# An antibody Fv against a Trifolium EH domain-containing protein 1-like

Target sequence: MKTENRSKEETATYQEWFNIADSDGDGRISGNEATKFFALSNLSRSQLKQLWALADNKRQGFLGFSEFVTAMQVLPS

Starting Fv: VH: EVQLVESGGGLVQPGGSLRLSCAASEISISDYLMRWVRQAPGKGLEWVSDIFDDGGTSYADSVKGRFSISRDNSKNTMYLQMSDLRAEDTAVYYCARLADYNDRGMDVWGQGTTVTVSS VL: DIQMTQSPASLSASVGDRVTISCQASQDIYFFLNWYQHKPGRAPKLLIFDLDDLHTGVPSRFSGSGSGTHFTLTISSLQPEDIATYYCLQTSKYPYTFGGGTKVEIK

This is the structural model for those sequences.
Amino acid sequence: MKTENRSKEETATYQEWFNIADSDGDGRISGNEATKFFALSNLSRSQLKQLWALADNKRQGFLGFSEFVTAMQVLPS
Amino acid sequence: EVQLVESGGGLVQPGGSLRLSCAASEISISDYLMRWVRQAPGKGLEWVSDIFDDGGTSYADSVKGRFSISRDNSKNTMYLQMSDLRAEDTAVYYCARLADYNDRGMDVWGQGTTVTVSS
Amino acid sequence: DIQMTQSPASLSASVGDRVTISCQASQDIYFFLNWYQHKPGRAPKLLIFDLDDLHTGVPSRFSGSGSGTHFTLTISSLQPEDIATYYCLQTSKYPYTFGGGTKVEIK
């Protein structure tokens, strides 16, 4: 139960961040929306490219929620 | 070597329909994002449509509601079904694949097929 | 939609010259910019992806640079085989949009 409760709290936090990144509210984060959000983490251009490539692993040109969470979990903090 | 070959171009009257094909060799088309790009005479390149590896699609505003991208994985072929054709759809149509993981561009293109919309 | 404006529309240069081509986006596209070379009667060819990454097999005289909304393709020493039209493409947001192209000729 402890692990599930933390996961729910983490999911709620990621959902809030996803909603902020998804500026047009269509449930999909474009490359410019994602990179704008990721740039707040003071990453280099090379690191931003690597992060985007990891997150958009299907090469669709956008992130859904699960892909966004994957990217947030590998960000340095 | 990976090759893409377009076919199905030709002369068609305004309001008509045409289906373009893009046959792939040495790759499984289902593993890649596939794309149509066109060039009207004397004009630049224009993105037309994408089909994602999960079957999702995206279209340029100029063709939404008139064009439909699809694929048949058993034939390793992508299609562009064009309807309600207009003079401004006259172009050379290229198919292309988006490169795999490390390169993020259209690294393989076909030689193009010509569509002419004219009375 | 993101508009891409290329300049100049055409240019002429001598073999060995340094050539620069500009591409301006109507909004920030970060690194989501590709460059393509297109010769008449041929398929377009990828040169640069993700702003400044050289595609495999492309000569090292080609390079990309820029940030924000302004981007440049540079040919450090123009060769006769570089006669072509060059296009930028933004892939930061659908619909994807090309610049209008820059035709490069030899004097």

The site combined helical target residues, including G31, N32, T35, R45, K49 and W52, with loops containing R28 and the basic pair K58 and R59. The light chain mainly faced the helices, the heavy chain the loops. Numbering runs sequentially along each chain.

All structures and binding changes were computed, not measured. Each mutant was built on, and compared with, the best design so far: the baseline.

## Light-chain Y30N

Y30N in CDR-L1 gave a predicted loss. Tyrosine had packed against target N32, T35 and K36, whereas the shorter asparagine reached only T35. Hydrogen bonds to target Q60 also disappeared elsewhere.

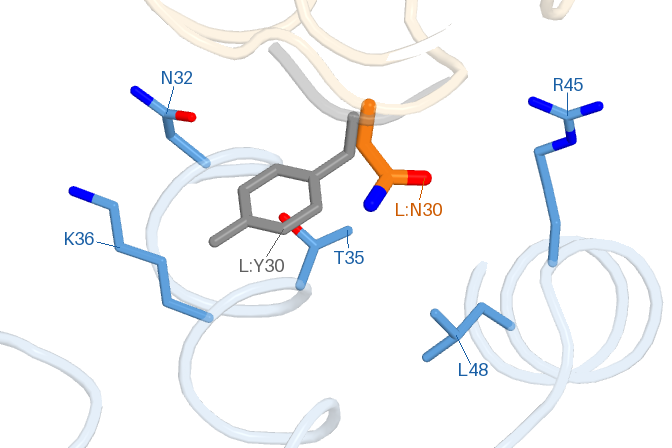
Light-chain Y30N near target N32, T35 and K36, with the old side chain gray, the new one orange and target residues blue. These views use one predicted model apiece and draw its polar contacts as dashes; the text goes by what most predictions agree on, which may be fewer bonds.

## Heavy-chain L98P, A99S, D103S and light-chain S92D

Predicted affinity fell with these four mutations. The heavy-chain positions, all in CDR-H3, had held target R59 through packing and backbone hydrogen bonds, and their replacements largely let go. Light-chain D92 stayed bonded to target G31 and N32. Releasing R59 was a plausible cause, though no mutation was isolated.

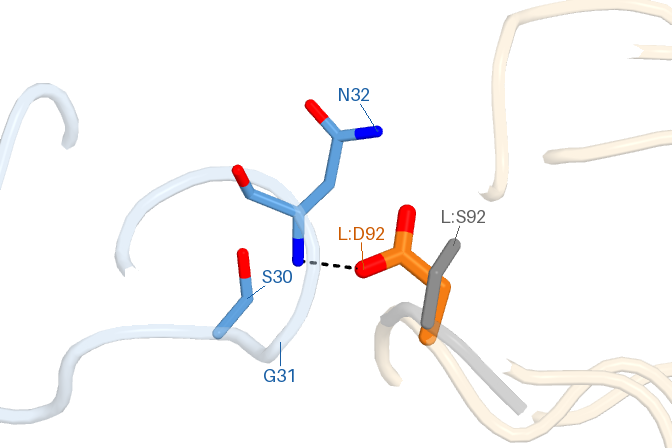
Light-chain S92D beside target S30, G31 and N32.

## Light-chain Y30S

Y30S lowered predicted affinity. Serine hydrogen-bonded to target T35 but lacked the ring's packing on N32 and K36, and the new bond apparently did not compensate.

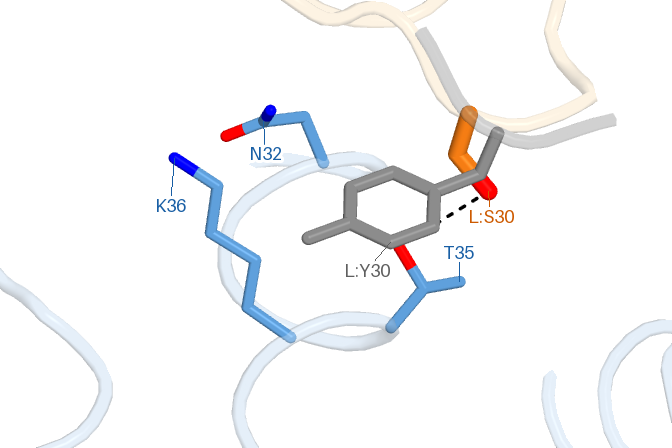
Light-chain Y30S with target N32, T35 and K36.

## Heavy-chain D53E

D53E in CDR-H2 brought a predicted gain and became the baseline. Aspartate had only grazed target K58 and Q60. Glutamate, one methylene longer, formed a salt bridge with target R59, which probably outweighed the loss of heavy-chain D54's hydrogen bond to Q60.

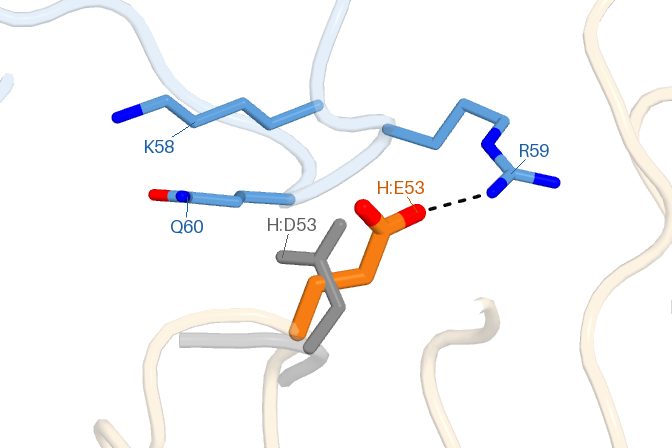
Heavy-chain D53E near target K58, R59 and Q60.

## Heavy-chain Y101L and light-chain F32Q, D50Q, D52Y

This combination caused a large predicted loss. Previously, heavy-chain Y101 had bonded to the backbone of target A53 and N57, light-chain F32 had lain against target G31 and W52, and the light-chain aspartates had engaged target K49 and R45. The mutant could not be docked reliably, so no single cause could be assigned.

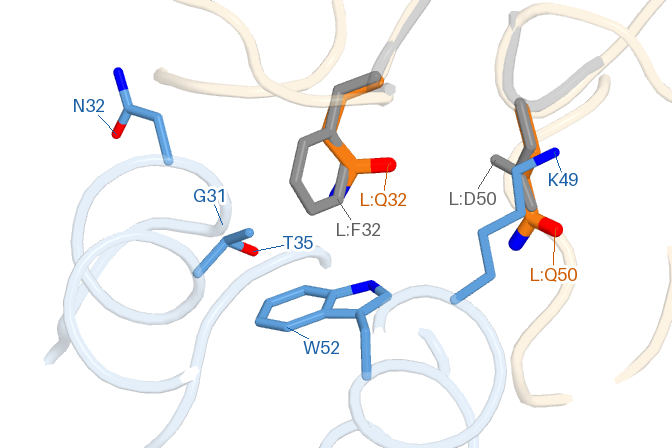
Light-chain F32Q and D50Q, laid onto the earlier pose, near target G31, K49 and W52.

## Light-chain Y30I

With Y30I, predicted affinity fell sharply. Isoleucine kept only the packing on target T35. Neighboring light-chain F31 and F32 gained contact with T35, but a branched aliphatic group seemed a poor substitute for tyrosine on this polar surface.

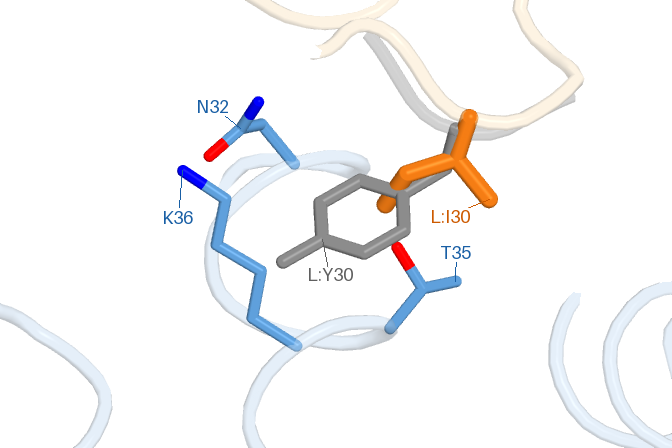
Light-chain Y30I facing target N32, T35 and K36.

## Light-chain Y94R

Y94R in CDR-L3 raised predicted affinity and was carried forward. Both tyrosine and arginine hydrogen-bonded to the backbone of target Q60, so the contacts did not explain the gain.

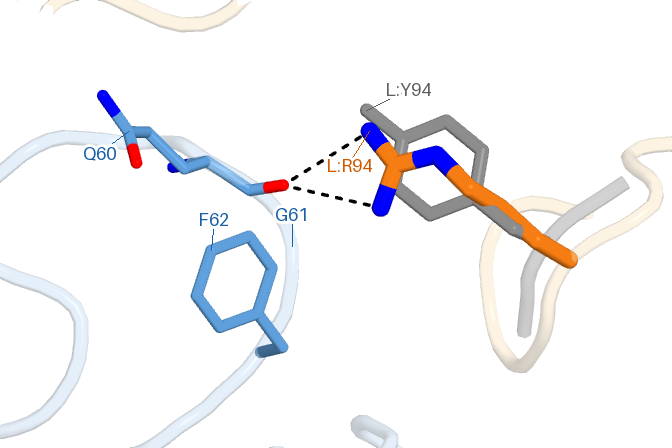
Light-chain Y94R beside target Q60, G61 and F62.

## Light-chain F32Y

A large predicted loss followed F32Y in CDR-L1. The added hydroxyl brought hydrogen bonds to target T35 and the G31 backbone, but the ring no longer packed on target W52. That aromatic contact was probably worth more than the polar ones, which must compete with water.

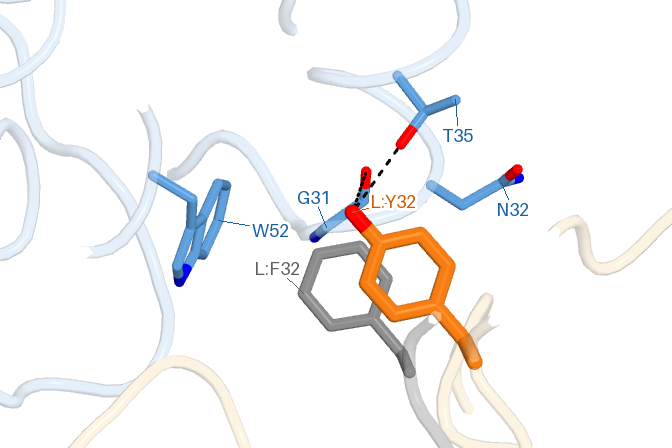
Light-chain F32Y among target G31, T35 and W52.

## Heavy-chain E53H

E53H reduced predicted affinity steeply. In this baseline glutamate only brushed target K58, while histidine packed on target R59 and Q60 and bonded to their backbone. Despite these contacts, removing a negative charge beside a basic loop may have been costly, and heavy-chain L98 also lost its packing on R59.

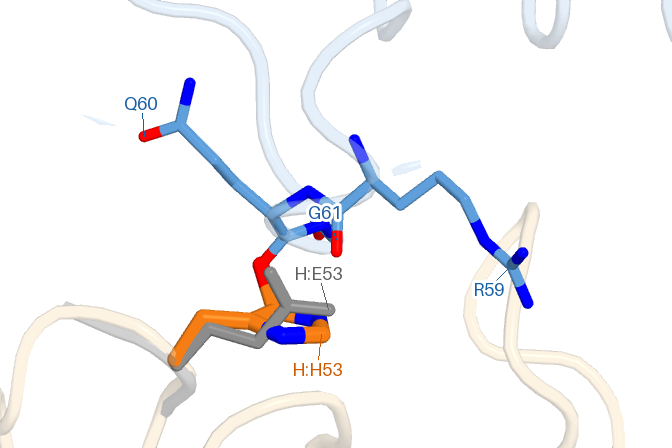
Heavy-chain E53H near target R59, Q60 and G61, with the old binder laid onto the new pose.

## Heavy-chain R104M

R104M in CDR-H3 left predicted affinity essentially unchanged, and the baseline stood. Arginine had packed on target A53 and R59, close to the latter's positive charge, whereas methionine just skimmed target G61. Relief of repulsion may have offset the lost packing.

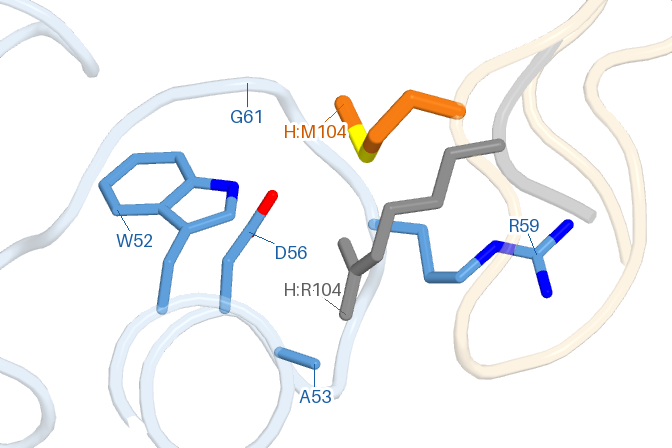
Heavy-chain R104M with target A53, R59 and G61.

## Heavy-chain Y101F and light-chain F32Y, D50E, S92A

Predicted affinity dropped far below the baseline with this set. No dependable pose emerged to show what became of the light-chain contacts with target G31, N32, K49 and W52, or heavy-chain Y101's faint touch on target R59. F32Y had been damaging alone and probably contributed.

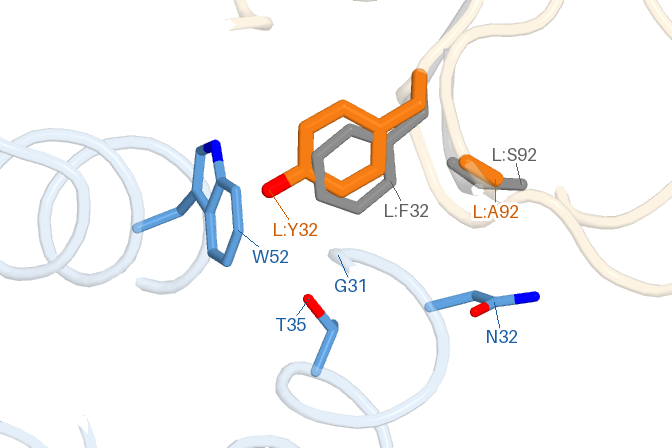
Light-chain F32Y and S92A, laid onto the earlier pose, near target G31, N32 and W52.

## Light-chain S92L

S92L in CDR-L3 produced a large predicted loss. Leucine preserved the backbone hydrogen bonds to target G31 and N32 and added packing on G31. However, light-chain Y30 lost contact with N32, and packing on target K49 and R59 diminished. The extra bulk may have disturbed a close fit, despite new salt bridges elsewhere.

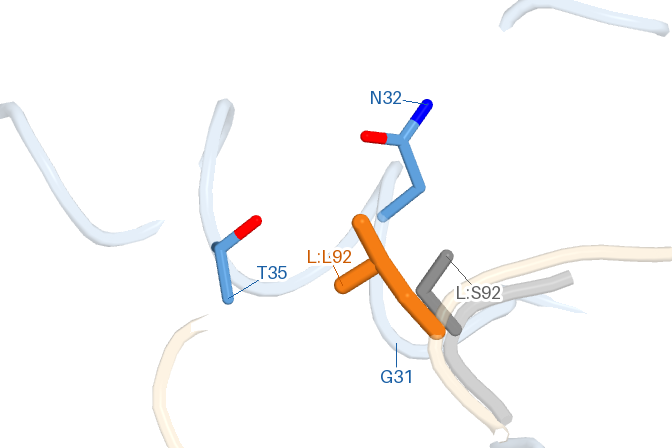
Light-chain S92L against target G31, N32 and T35.

## Heavy-chain L33K, Y101S and light-chain K93R, Y96E

Together these caused a steep predicted loss. Heavy-chain K33 and S101 gained hydrogen bonds to target Q60 and R59, respectively. Light-chain R93 gave up packing on target S30, E96 lacked tyrosine's slight contact with target Q60 and G61, and R94 lost its bond to Q60. Burying new charges near Q60 may have hurt, but the effects were inseparable.

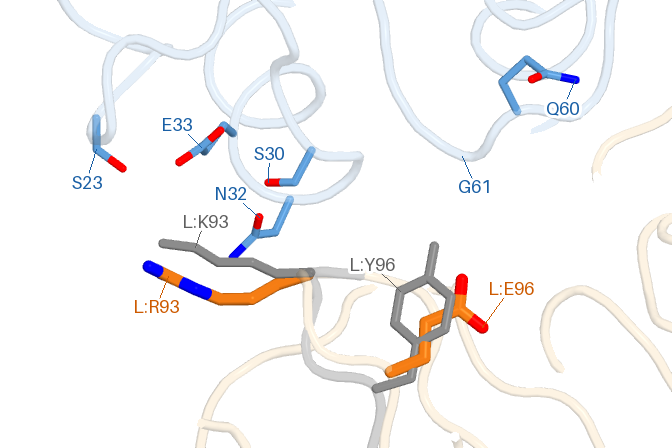
Light-chain K93R and Y96E near target S30, N32, Q60 and G61.

## Light-chain Y30L

Y30L sent predicted affinity sharply down. Like isoleucine, leucine retained target T35 but missed N32 and K36, and light-chain S92 stopped packing on N32. Hydrophobicity alone apparently could not replace tyrosine's reach.

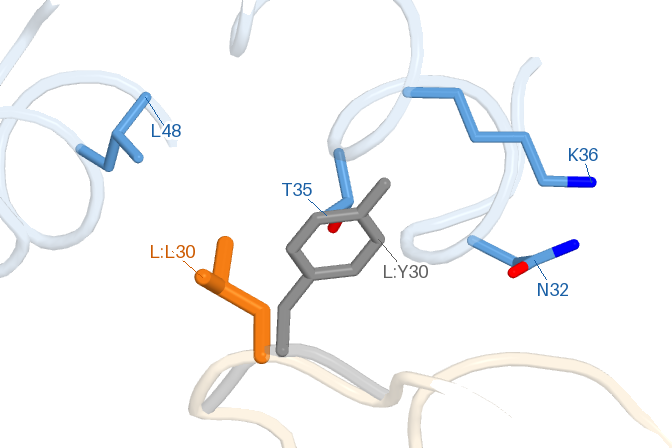
Light-chain Y30L beside target N32, T35 and K36.

## Heavy-chain D100P and light-chain Y30S, L51A, H55E

These four mutations yielded a predicted gain, and all entered the baseline. In CDR-H3, proline exchanged a backbone hydrogen bond to target R59 for packing on target N57, perhaps also stiffening the loop. Heavy-chain E53 gained a salt bridge with target K58 and a backbone bond to Q60.

In the light chain, S30 touched only target T35, A51 nearly lost contact with target R45, and position 55 remained outside the interface. Y30S had been unfavorable alone, so its cost was either outweighed or dependent on context. No single mutation could be credited.

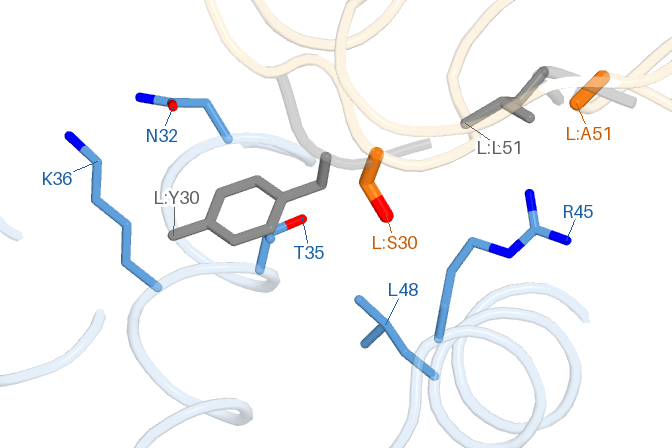
Light-chain Y30S and L51A near target N32, T35 and R45.

## Heavy-chain E53Y

The result of E53Y was a large predicted loss. Tyrosine still packed on target K58 but lost the salt bridge and the bond to Q60, while heavy-chain F52 and D54 released target R28. As with histidine, the missing negative charge was a likely cause.

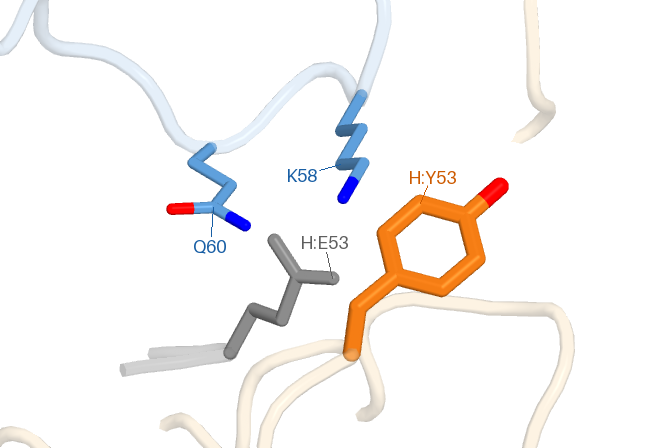
Heavy-chain E53Y with target K58 and Q60.

## Light-chain D50W

Predicted affinity fell heavily with D50W in CDR-L2. Tryptophan kept the backbone hydrogen bond to target K49 and added packing on K49 and W52. The pose shifted, however, and heavy-chain E53 traded target K58 for R59 while heavy-chain F52 left target R28. The bulky ring probably fitted only by displacing the Fv.

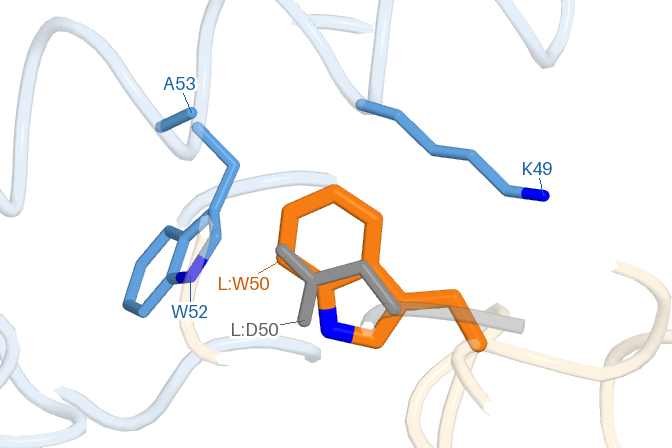
Light-chain D50W near target K49, W52 and A53.

## The final design

Final Fv: VH: EVQLVESGGGLVQPGGSLRLSCAASEISISDYLMRWVRQAPGKGLEWVSDIFEDGGTSYADSVKGRFSISRDNSKNTMYLQMSDLRAEDTAVYYCARLAPYNDRGMDVWGQGTTVTVSS VL: DIQMTQSPASLSASVGDRVTISCQASQDISFFLNWYQHKPGRAPKLLIFDADDLETGVPSRFSGSGSGTHFTLTISSLQPEDIATYYCLQTSKRPYTFGGGTKVEIK

The best design carried heavy-chain D53E and D100P with light-chain Y30S, L51A, H55E and Y94R. Its interface was confidently modelled, and its predicted affinity was far above that of the starting Fv.

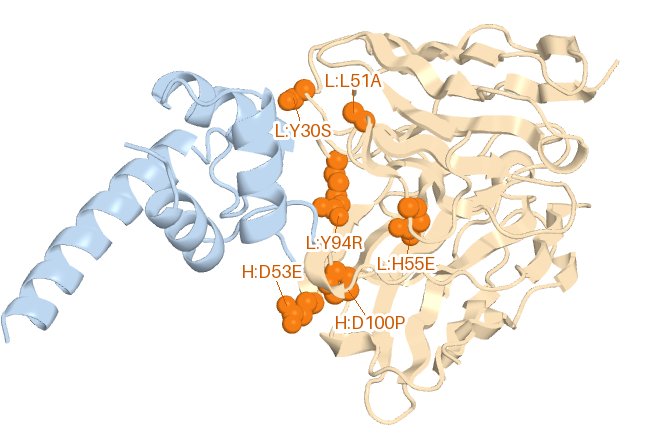
The final complex, with the target pale blue, the binder pale orange and side chains that differ from the start as orange spheres.

## What the target wants from a binder

The predictions favored acids opposite the target's basic residues. Glutamate was the best residue tried at heavy-chain 53, beside target K58 and R59. In the final model, heavy-chain D54 and D107 paired with target R28 and R59, and light-chain D52 and D53 with target K49, D52 also reaching R45.

Aromatic packing centered on target W52, met by light-chain F31 and F32 and heavy-chain Y101, while CDR-H3 held target N57 and R59. The predictions preferred phenylalanine at light-chain 32, small serine at 92, aspartate at 50 and arginine at 94. At light-chain 30, tyrosine beat every single substitution, and serine succeeded only in combination.

They disfavored aliphatic residues at light-chain 30, a ring hydroxyl at 32, bulk at 50 or 92, and uncharged rings at heavy-chain 53. Added local contacts often accompanied a predicted loss when existing ones were given up.